A protein surface crowded with carboxylates is comfortable in water, and a binder that covers it must make up for the hydration it strips away. The site considered here, on a DUF2283 domain-containing protein from Oerskovia, mixes aspartates and glutamates with nonpolar side chains across several strands and loops. The binder is a nanobody.

Target sequence: MAEDRVVIKFDDEVDAAYITLQHVGEGQAVRQIVVDDGRLSGEVVLDLDRAGRLLGIELIGYRSLLEGRDA

Starting nanobody sequence: QLQLVESGGGLVQAGGSMRLSCAASGSISNYVLGWHRQAPGKQRELVAAIGRKYPSYDDSVKGRFTISRDNTKNTVYLQMNSLKVEDTAVYYCARIDLGPGGDRYWGQGTQVTVSS

The predicted pose of the binder on its target:
Amino acid sequence: MAEDRVVIKFDDEVDAAYITLQHVGEGQAVRQIVVDDGRLSGEVVLDLDRAGRLLGIELIGYRSLLEGRDA
Amino acid sequence: QLQLVESGGGLVQAGGSMRLSCAASGSISNYVLGWHRQAPGKQRELVAAIGRKYPSYDDSVKGRFTISRDNTKNTVYLQMNSLKVEDTAVYYCARIDLGPGGDRYWGQGTQVTVSS
């Protein structure tokens, strides 16, 4: 209940964003699932802890992901 | 700690080409890599970034610059073509961990000077 807000942080240094879904104070990402589909104009990565809990989401190529492909 | 060492900079005439390299002392796999530049008296700005395979570019360099990576050599590259005087800057490479508490590592920079 104390950490029920989703936080998005933009990283203009590499055209990326990170969505924090759970507080990571004692948890840490140890595994990643890469979503790399041709319908995406960038990369989406799911960060998981050791128990398989979804900690956050990386959006790489953020500007292009939001704009979509020219099609 | 991770060290990043840029090389390949120097003096080049406008319209020319140059390739920068950035060697990491450790793995670059699973990290976002970037090239930034800083001209005198200006803020450091993003030039190009690359995820695991998707590159992105600042509008000022699209079509002229290409970022690439070689994970087996722990090296990231920036191929710069059709160079302009306004590309003159110190170029820095970066390795970035996006998650909370993620570290950011920067090289010491390499000077690129484009003469008219």
């Amino acid at each position: 209940m104390a950490e029920d807000r989703v936080v998005i942080k933009f990283d203009d240094e590499v055209d990326a964003a990170y969505i924090t879904l759970q507080h990571v104070g004692e948890g840490q990402a140890v595994r990643q699932i890469v979503v790399d589909d041709g319908r995406l104009s960038g990369e989406v990565v799911l960060d998981l802890d050791r128990a398989g809990r979804l900690l956050g989401i990386e959006l790489i190529g953020y500007r292009s992901l939001l704009e979509g492909r020219d099609a | 700690q991770l060290q990043l060492v840029e090389s390949g900079g120097g003096l080049v005439q406008a319209g020319g080409s140059m390739r920068l390299s950035c060697a990491a002392s450790g793995s670059i796999s699973n990290y976002v890599l970037g090239w930034h530049r800083q001209a005198p008296g200006k803020q450091r700005e993003l030039v190009a970034a690359i995820g695991r395979k998707y590159p992105s570019y600042d509008d000022s360099v699209k079509g002229r610059f290409t970022i690439s990576r070689d994970n087996t050599k722990n090296t990231v590259y920036l191929q710069m073509n059709s160079l302009k005087v306004e590309d003159t800057a110190v170029y820095y490479c970066a390795r970035i961990d996006l998650g909370p508490g993620g570290d950011r590592y920067w090289g010491q920079g390499t000077q690129v000077t484009v003469s008219s």

All structures here are computer models, and every effect on binding is predicted from them, not measured. Residues are numbered sequentially along each chain, not by an antibody scheme, and belong to the binder unless assigned to the target. Each variant is made from, and compared with, the best design so far, called the parent sequence.

The first change, P100F, replaces a CDR3 proline that rests against target Tyr18. In the model, the variant looks like neither a better nor a worse binder than the parent sequence, which is retained. Phe100 only grazes target Tyr18 and Gly27, so the larger ring seems to add little useful packing.

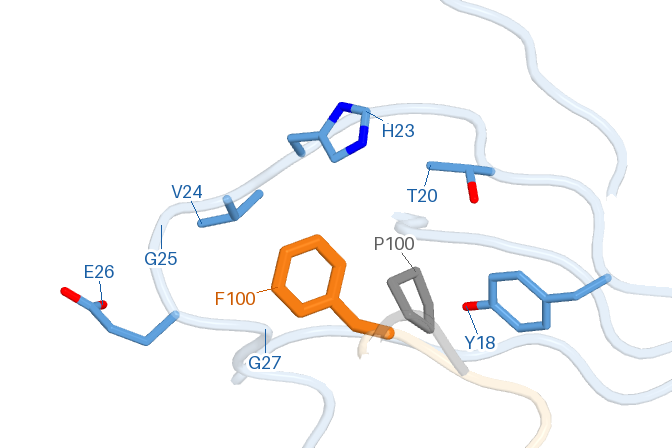
P100F near target Tyr18 and Gly27, with the old side chain gray, the new one orange and target residues blue. In every panel, a dashed line is a polar contact in that particular model; a bond that most other predictions lack is treated as absent in the text.

In CDR2, Tyr54 lies along target Ser41, Gly42 and Glu43, making a backbone hydrogen bond to the last. The binder is altered by Y54D, and its predicted grip stays as it was. Aspartate brings a like charge near target Glu43 but keeps the backbone bond, which may matter more than the ring. The change is not kept.

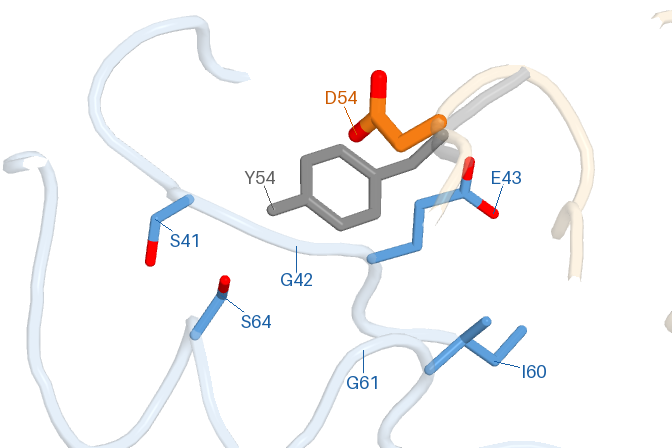
Y54D beside target Ser41, Gly42 and Glu43.

S56K replaces a CDR2 serine that hydrogen-bonds to target Asp15. Predicted binding by this variant surpasses that of the parent sequence. Lys56 lies against target Val14 and Asp15, and although no salt bridge appears, a long, positive side chain plausibly suits this acidic region. S56K is carried forward.

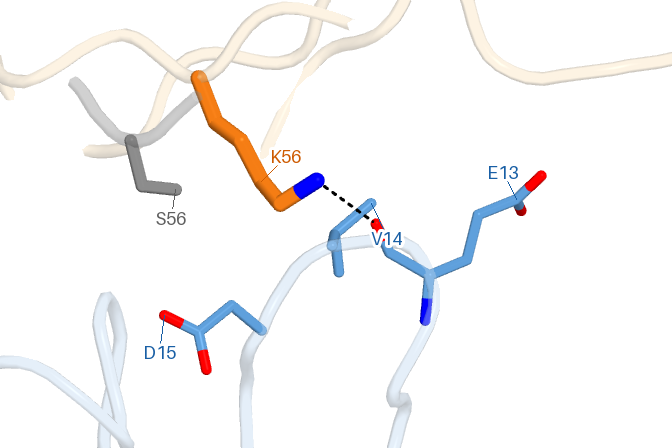
S56K beside target Glu13, Val14 and Asp15.

V32A shortens a CDR1 valine in contact with target Ile60. The variant should, by prediction, bind less tightly than the parent sequence. Ala32 makes no lasting contact and the binder shifts, suggesting that valine's methyl groups help seat it on the nonpolar patch.

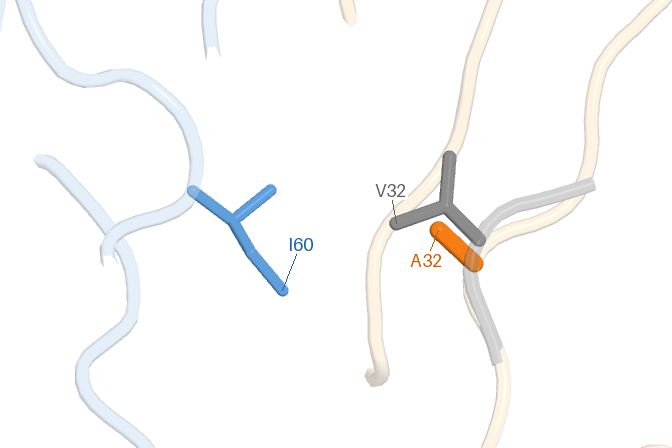
V32A opposite target Ile60.

The next variant combines V32A with L98V, changing both that valine and a CDR3 leucine that touches target Ala16, Glu58 and Ile60. It looks like a far worse binder than the parent sequence, and the model cannot place it reliably. Since V32A alone costs less, L98V appears to add to the damage, perhaps by withdrawing a second contact from target Ile60.

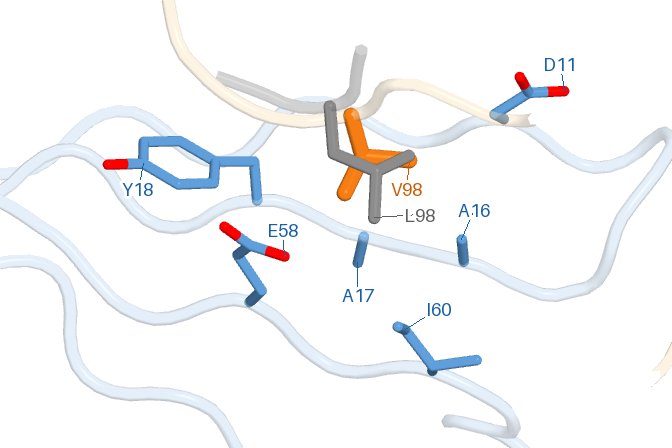
L98V among target Ala16, Glu58 and Ile60.

Arg52 in CDR2 hydrogen-bonds to target Gln32 and forms a salt bridge with target Glu58, which Leu98 also touches. The binder is altered by R52K and L98K together, and its modelled grip loosens. Lys52 keeps the hydrogen bond, Lys98 takes over the salt bridge, and Pro100 leaves target Tyr18. Lost packing from position 98 onto target Ala16 and Ile60 is a possible cause, though neither change is tested alone.

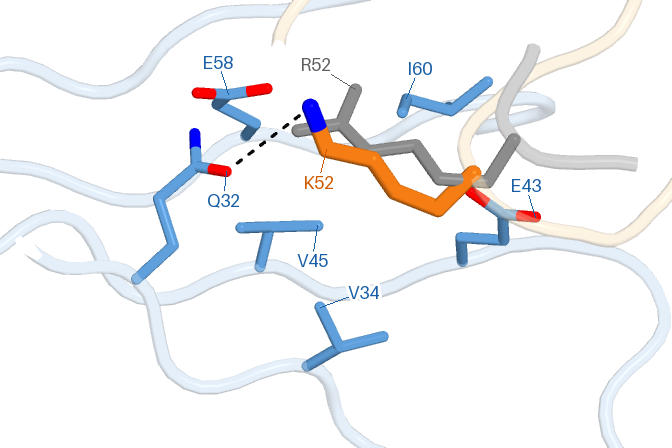
R52K near target Gln32, Glu43 and Glu58.

N30V and G51D replace a CDR1 asparagine resting on target Gln32 and a CDR2 glycine that just brushes target Glu43 and Ile60. Computed binding trails that of the parent sequence. Val30 still meets target Gln32, while Asp51 puts negative charge near target Glu43, and Val32, Leu46 and Ala49 lose nonpolar contacts. The aspartate is the likelier cause, but this pair cannot establish that.

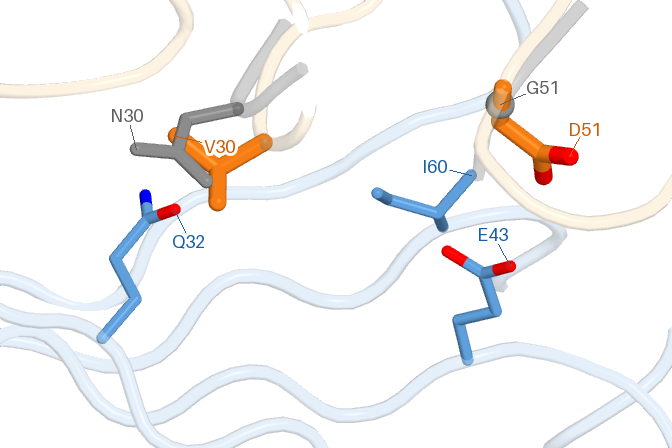
N30V and G51D with target Gln32, Glu43 and Ile60.

L98D and P100T together replace the leucine on target Ala16, Glu58 and Ile60 and the proline on target Tyr18. The variant is expected to bind far less tightly than the parent sequence, and no dependable model of the complex emerges. A carboxylate at position 98 would probably be repelled by target Asp11 and Glu58, although the threonine may share the blame.

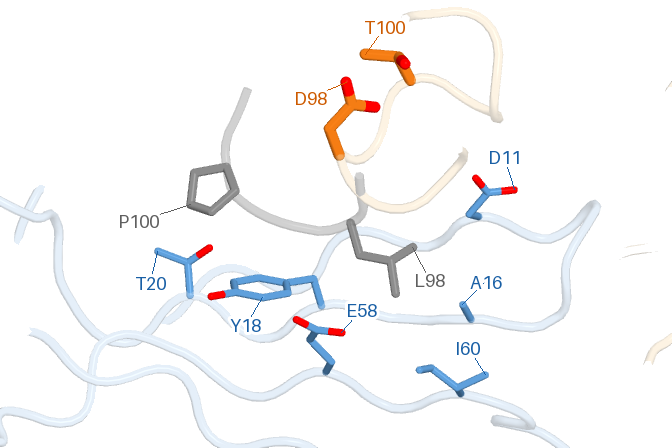
L98D and P100T laid onto the parent sequence's pose, near target Asp11, Tyr18 and Glu58.

G99I adds a branched side chain where a CDR3 glycine scarcely reaches target Tyr18. The modelled variant looks like neither a better nor a worse binder, so glycine stays. Ile99 packs against target Tyr18 and Asp47, but the binder shifts and contacts are traded elsewhere, which may cancel the local gain.

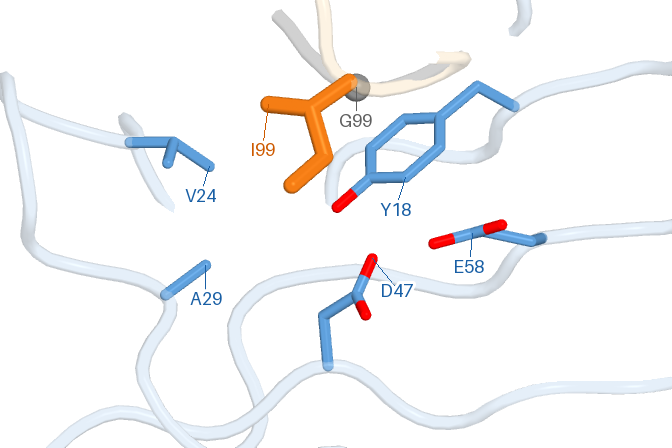
G99I beside target Tyr18 and Asp47.

Lys56 lies against target Val14 and Asp15. When the binder is altered by K56Y, its predicted grip loosens. Tyr56 hydrogen-bonds to target Asp15, as serine did. Both neutral hydroxyl residues thus fall below lysine, suggesting that positive charge or contact with target Val14 is worth more than that bond.

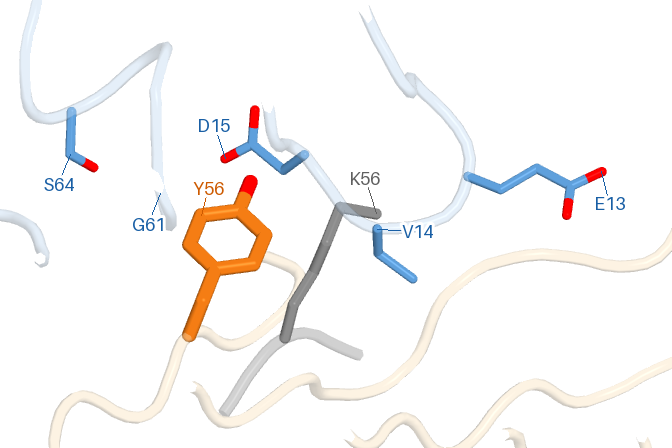
K56Y near target Val14 and Asp15.

A49M enlarges a CDR2 alanine that touches target Val14. Computed binding resembles that of the parent sequence, and the change is set aside. Met49 meets the same valine while Lys56 loses contact with it, so the extra bulk seems only to redistribute packing.

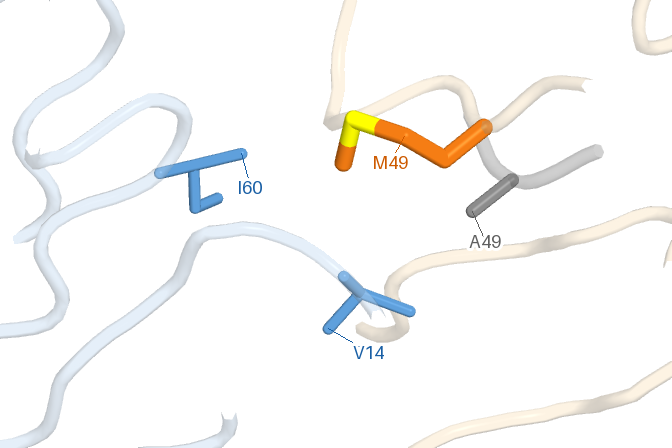
A49M with target Val14 and Ile60.

G51D now comes alone, at the glycine lying close to target Glu43 and Ile60. The variant should bind less tightly than the parent sequence, according to the model. Asp51 touches target Ile60 and again approaches target Glu43, while Val32 parts from target Ile60, and Leu46 and Ala49 from target Val14. The aspartate therefore suffices for a loss without N30V, probably through crowding, repulsion or both.

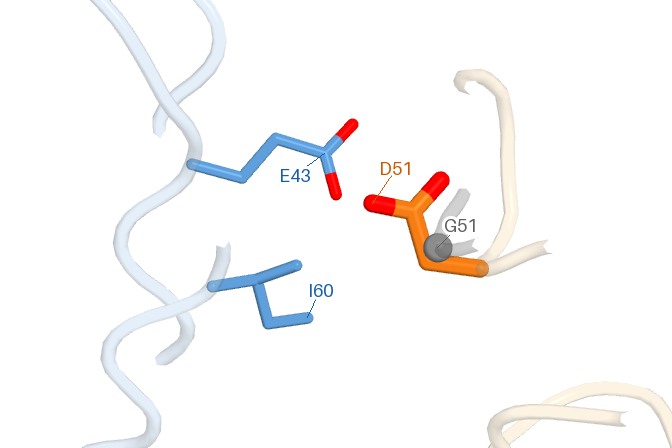
G51D beside target Glu43 and Ile60.

L98H puts an imidazole in place of the leucine on target Ala16, Glu58 and Ile60. In prediction it looks like neither a better nor a worse binder, and leucine is retained. His98 hydrogen-bonds to target Asp11 and Glu58 and packs against target Ala16 and Tyr18. These contacts may compensate for the one lost with target Ile60.

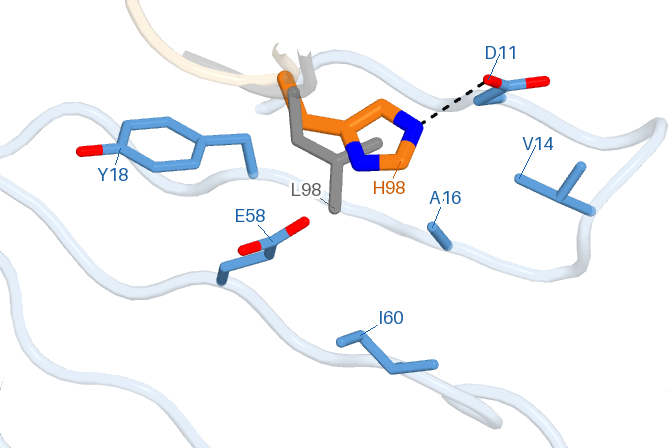
L98H among target Asp11, Ala16, Tyr18 and Glu58.

Ile96 in CDR3 makes only glancing contact with target Asp11 and Val14. Altering the binder by I96K loosens its computed grip, even though Lys96 forms a salt bridge with target Asp11. The contacts do not explain the loss; one possibility is that the ion pair fails to repay the cost of dehydrating the lysine.

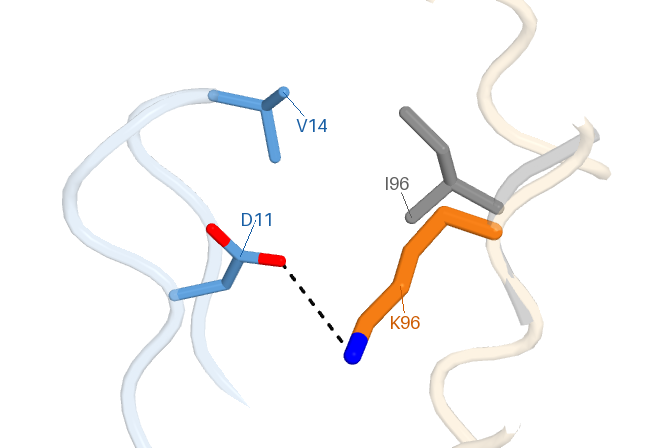
I96K near target Asp11 and Val14.

P100L exchanges the proline on target Tyr18 for leucine. Predicted binding surpasses that of the parent sequence, and P100L is carried forward with S56K. Leu100 merely skims target Val24, so direct contacts offer no clear reason. Removing proline is unlikely to be the whole explanation, since phenylalanine brought no gain in the starting sequence.

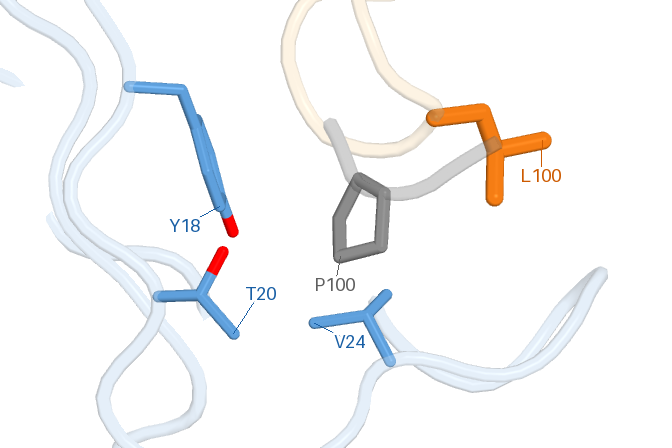
P100L near target Tyr18, Thr20 and Val24.

Y54G removes the side chain of the tyrosine that packs against target Glu43 and bonds to it through the backbone. The variant is expected to bind far less tightly than the parent sequence, and its position on the target becomes uncertain. Because aspartate was tolerated earlier, the likely problem is glycine's flexibility, which could unsettle the CDR2 backbone.

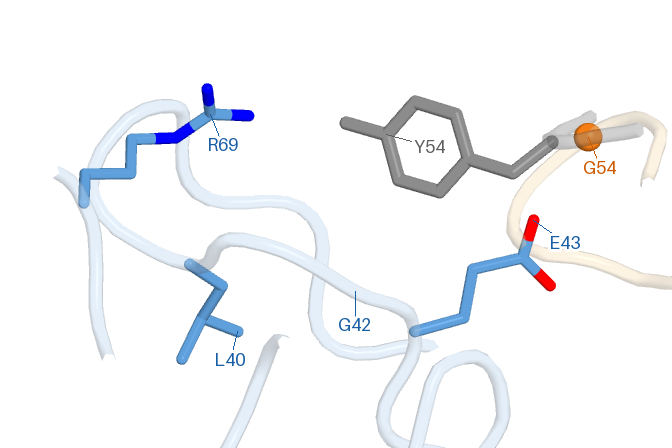
Y54G laid onto the parent sequence's pose, beside target Gly42 and Glu43.

G99A adds a methyl group to the glycine that now lightly touches target Tyr18 and Val24. The modelled variant looks like a better binder and becomes the parent sequence. Ala99 rests on target Tyr18, apparently gaining contact without the rearrangement seen with isoleucine, although that variant also had proline next door.

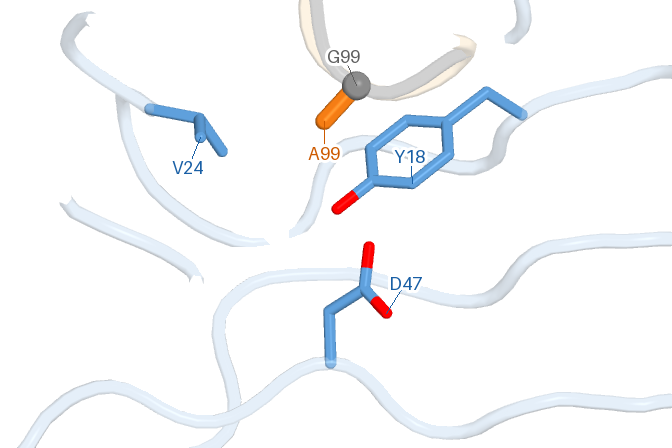
G99A with target Tyr18, Val24 and Asp47.

Arg52 bonds to target Gln32, Glu43 and Glu58, while Tyr54 now covers target Gly42, Glu43, Ile60 and Gly61. The binder is altered by R52K and Y54R, and its predicted grip tightens, so both are kept. Lys52 gives up the salt bridge but retains the hydrogen bonds, and Arg54 lies on target Glu43 and Gly61 with its backbone bond intact. Extra positive charge near target Glu43 may help, though neither change can be credited alone. The result also hints that L98K was the liability in the earlier pairing with R52K.

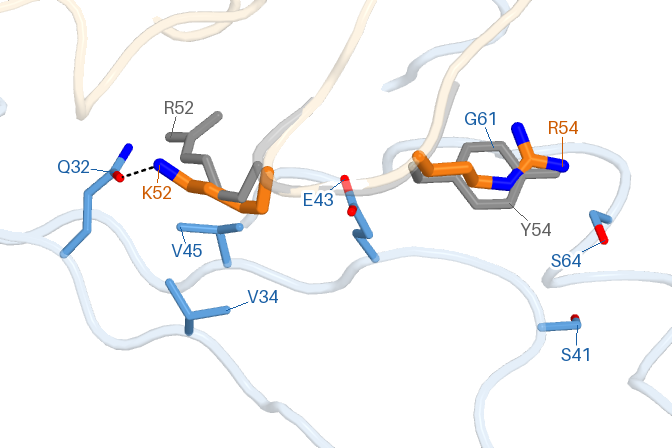
R52K and Y54R near target Gln32, Glu43, Glu58 and Gly61.

G51K and K52F replace the glycine near target Glu43 and Ile60 and the lysine that bonds to target Gln32 and crosses target Val34 and Val45. Computed binding trails that of the parent sequence. Lys51 bonds to target Gln32 and Glu58, and Phe52 covers the valines, but positions 52 to 54 lose their backbone hydrogen bonds to target Glu43, and Val32 leaves target Ile60. Those losses probably outweigh the new contacts, whichever change causes them.

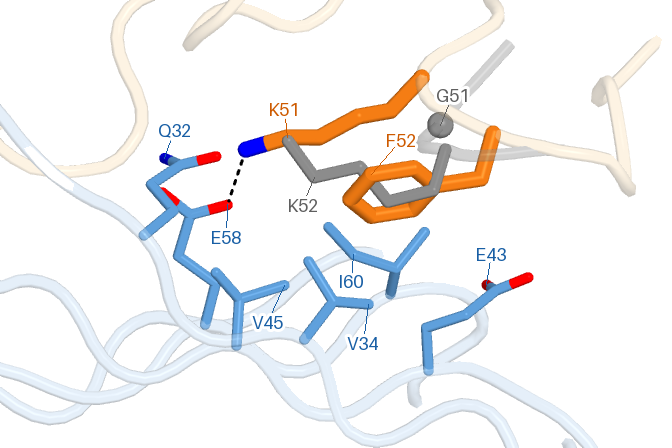
G51K and K52F among target Gln32, Val34, Glu43, Val45 and Glu58.

The best design of the series carries R52K, Y54R, S56K, G99A and P100L. Its interface is modelled with confidence, and it is predicted to bind far better than the starting nanobody.

Final sequence: QLQLVESGGGLVQAGGSMRLSCAASGSISNYVLGWHRQAPGKQRELVAAIGKKRPKYDDSVKGRFTISRDNTKNTVYLQMNSLKVEDTAVYYCARIDLALGGDRYWGQGTQVTVSS

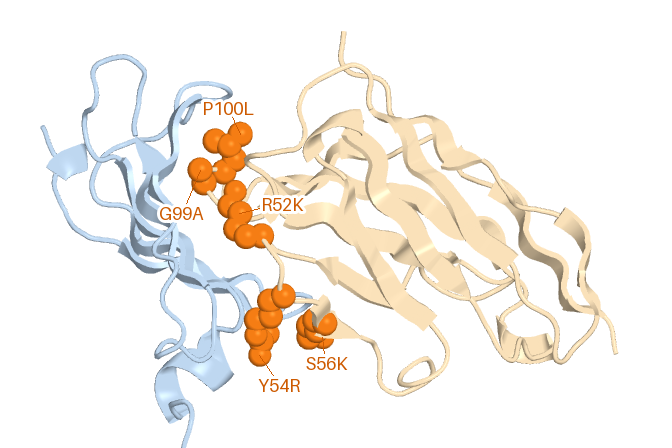
The final complex, with the target pale blue, the binder pale orange and the side chains that differ from the start as orange spheres.

Against this target, the predictions favor a positively charged CDR2 whose backbone at positions 52 to 54 hydrogen-bonds to target Glu43. The preferred arrangement has glycine at 51, Lys52 together with Arg54, Lys53 paired with target Asp36, and lysine at 56 beside target Val14 and Asp15. His36 and Arg104, never varied here, add polar contacts to target Glu13.

They also favor nonpolar side chains of fitting size: Val32 and Leu98 on target Ile60, Leu46 and Ala49 on target Val14, alanine at 99 on target Tyr18, and leucine at 100 near target Val24. Histidine is an acceptable alternative at 98. They disfavor shortening Val32, glycine at 54, aspartate at 51 and tyrosine at 56, and, on the evidence of paired changes only, lysine at 51 or a smaller or charged residue at 98. Even on so acidic a surface, positive charge is favored only in certain places: lysine at 96 gains a salt bridge and still lowers predicted binding.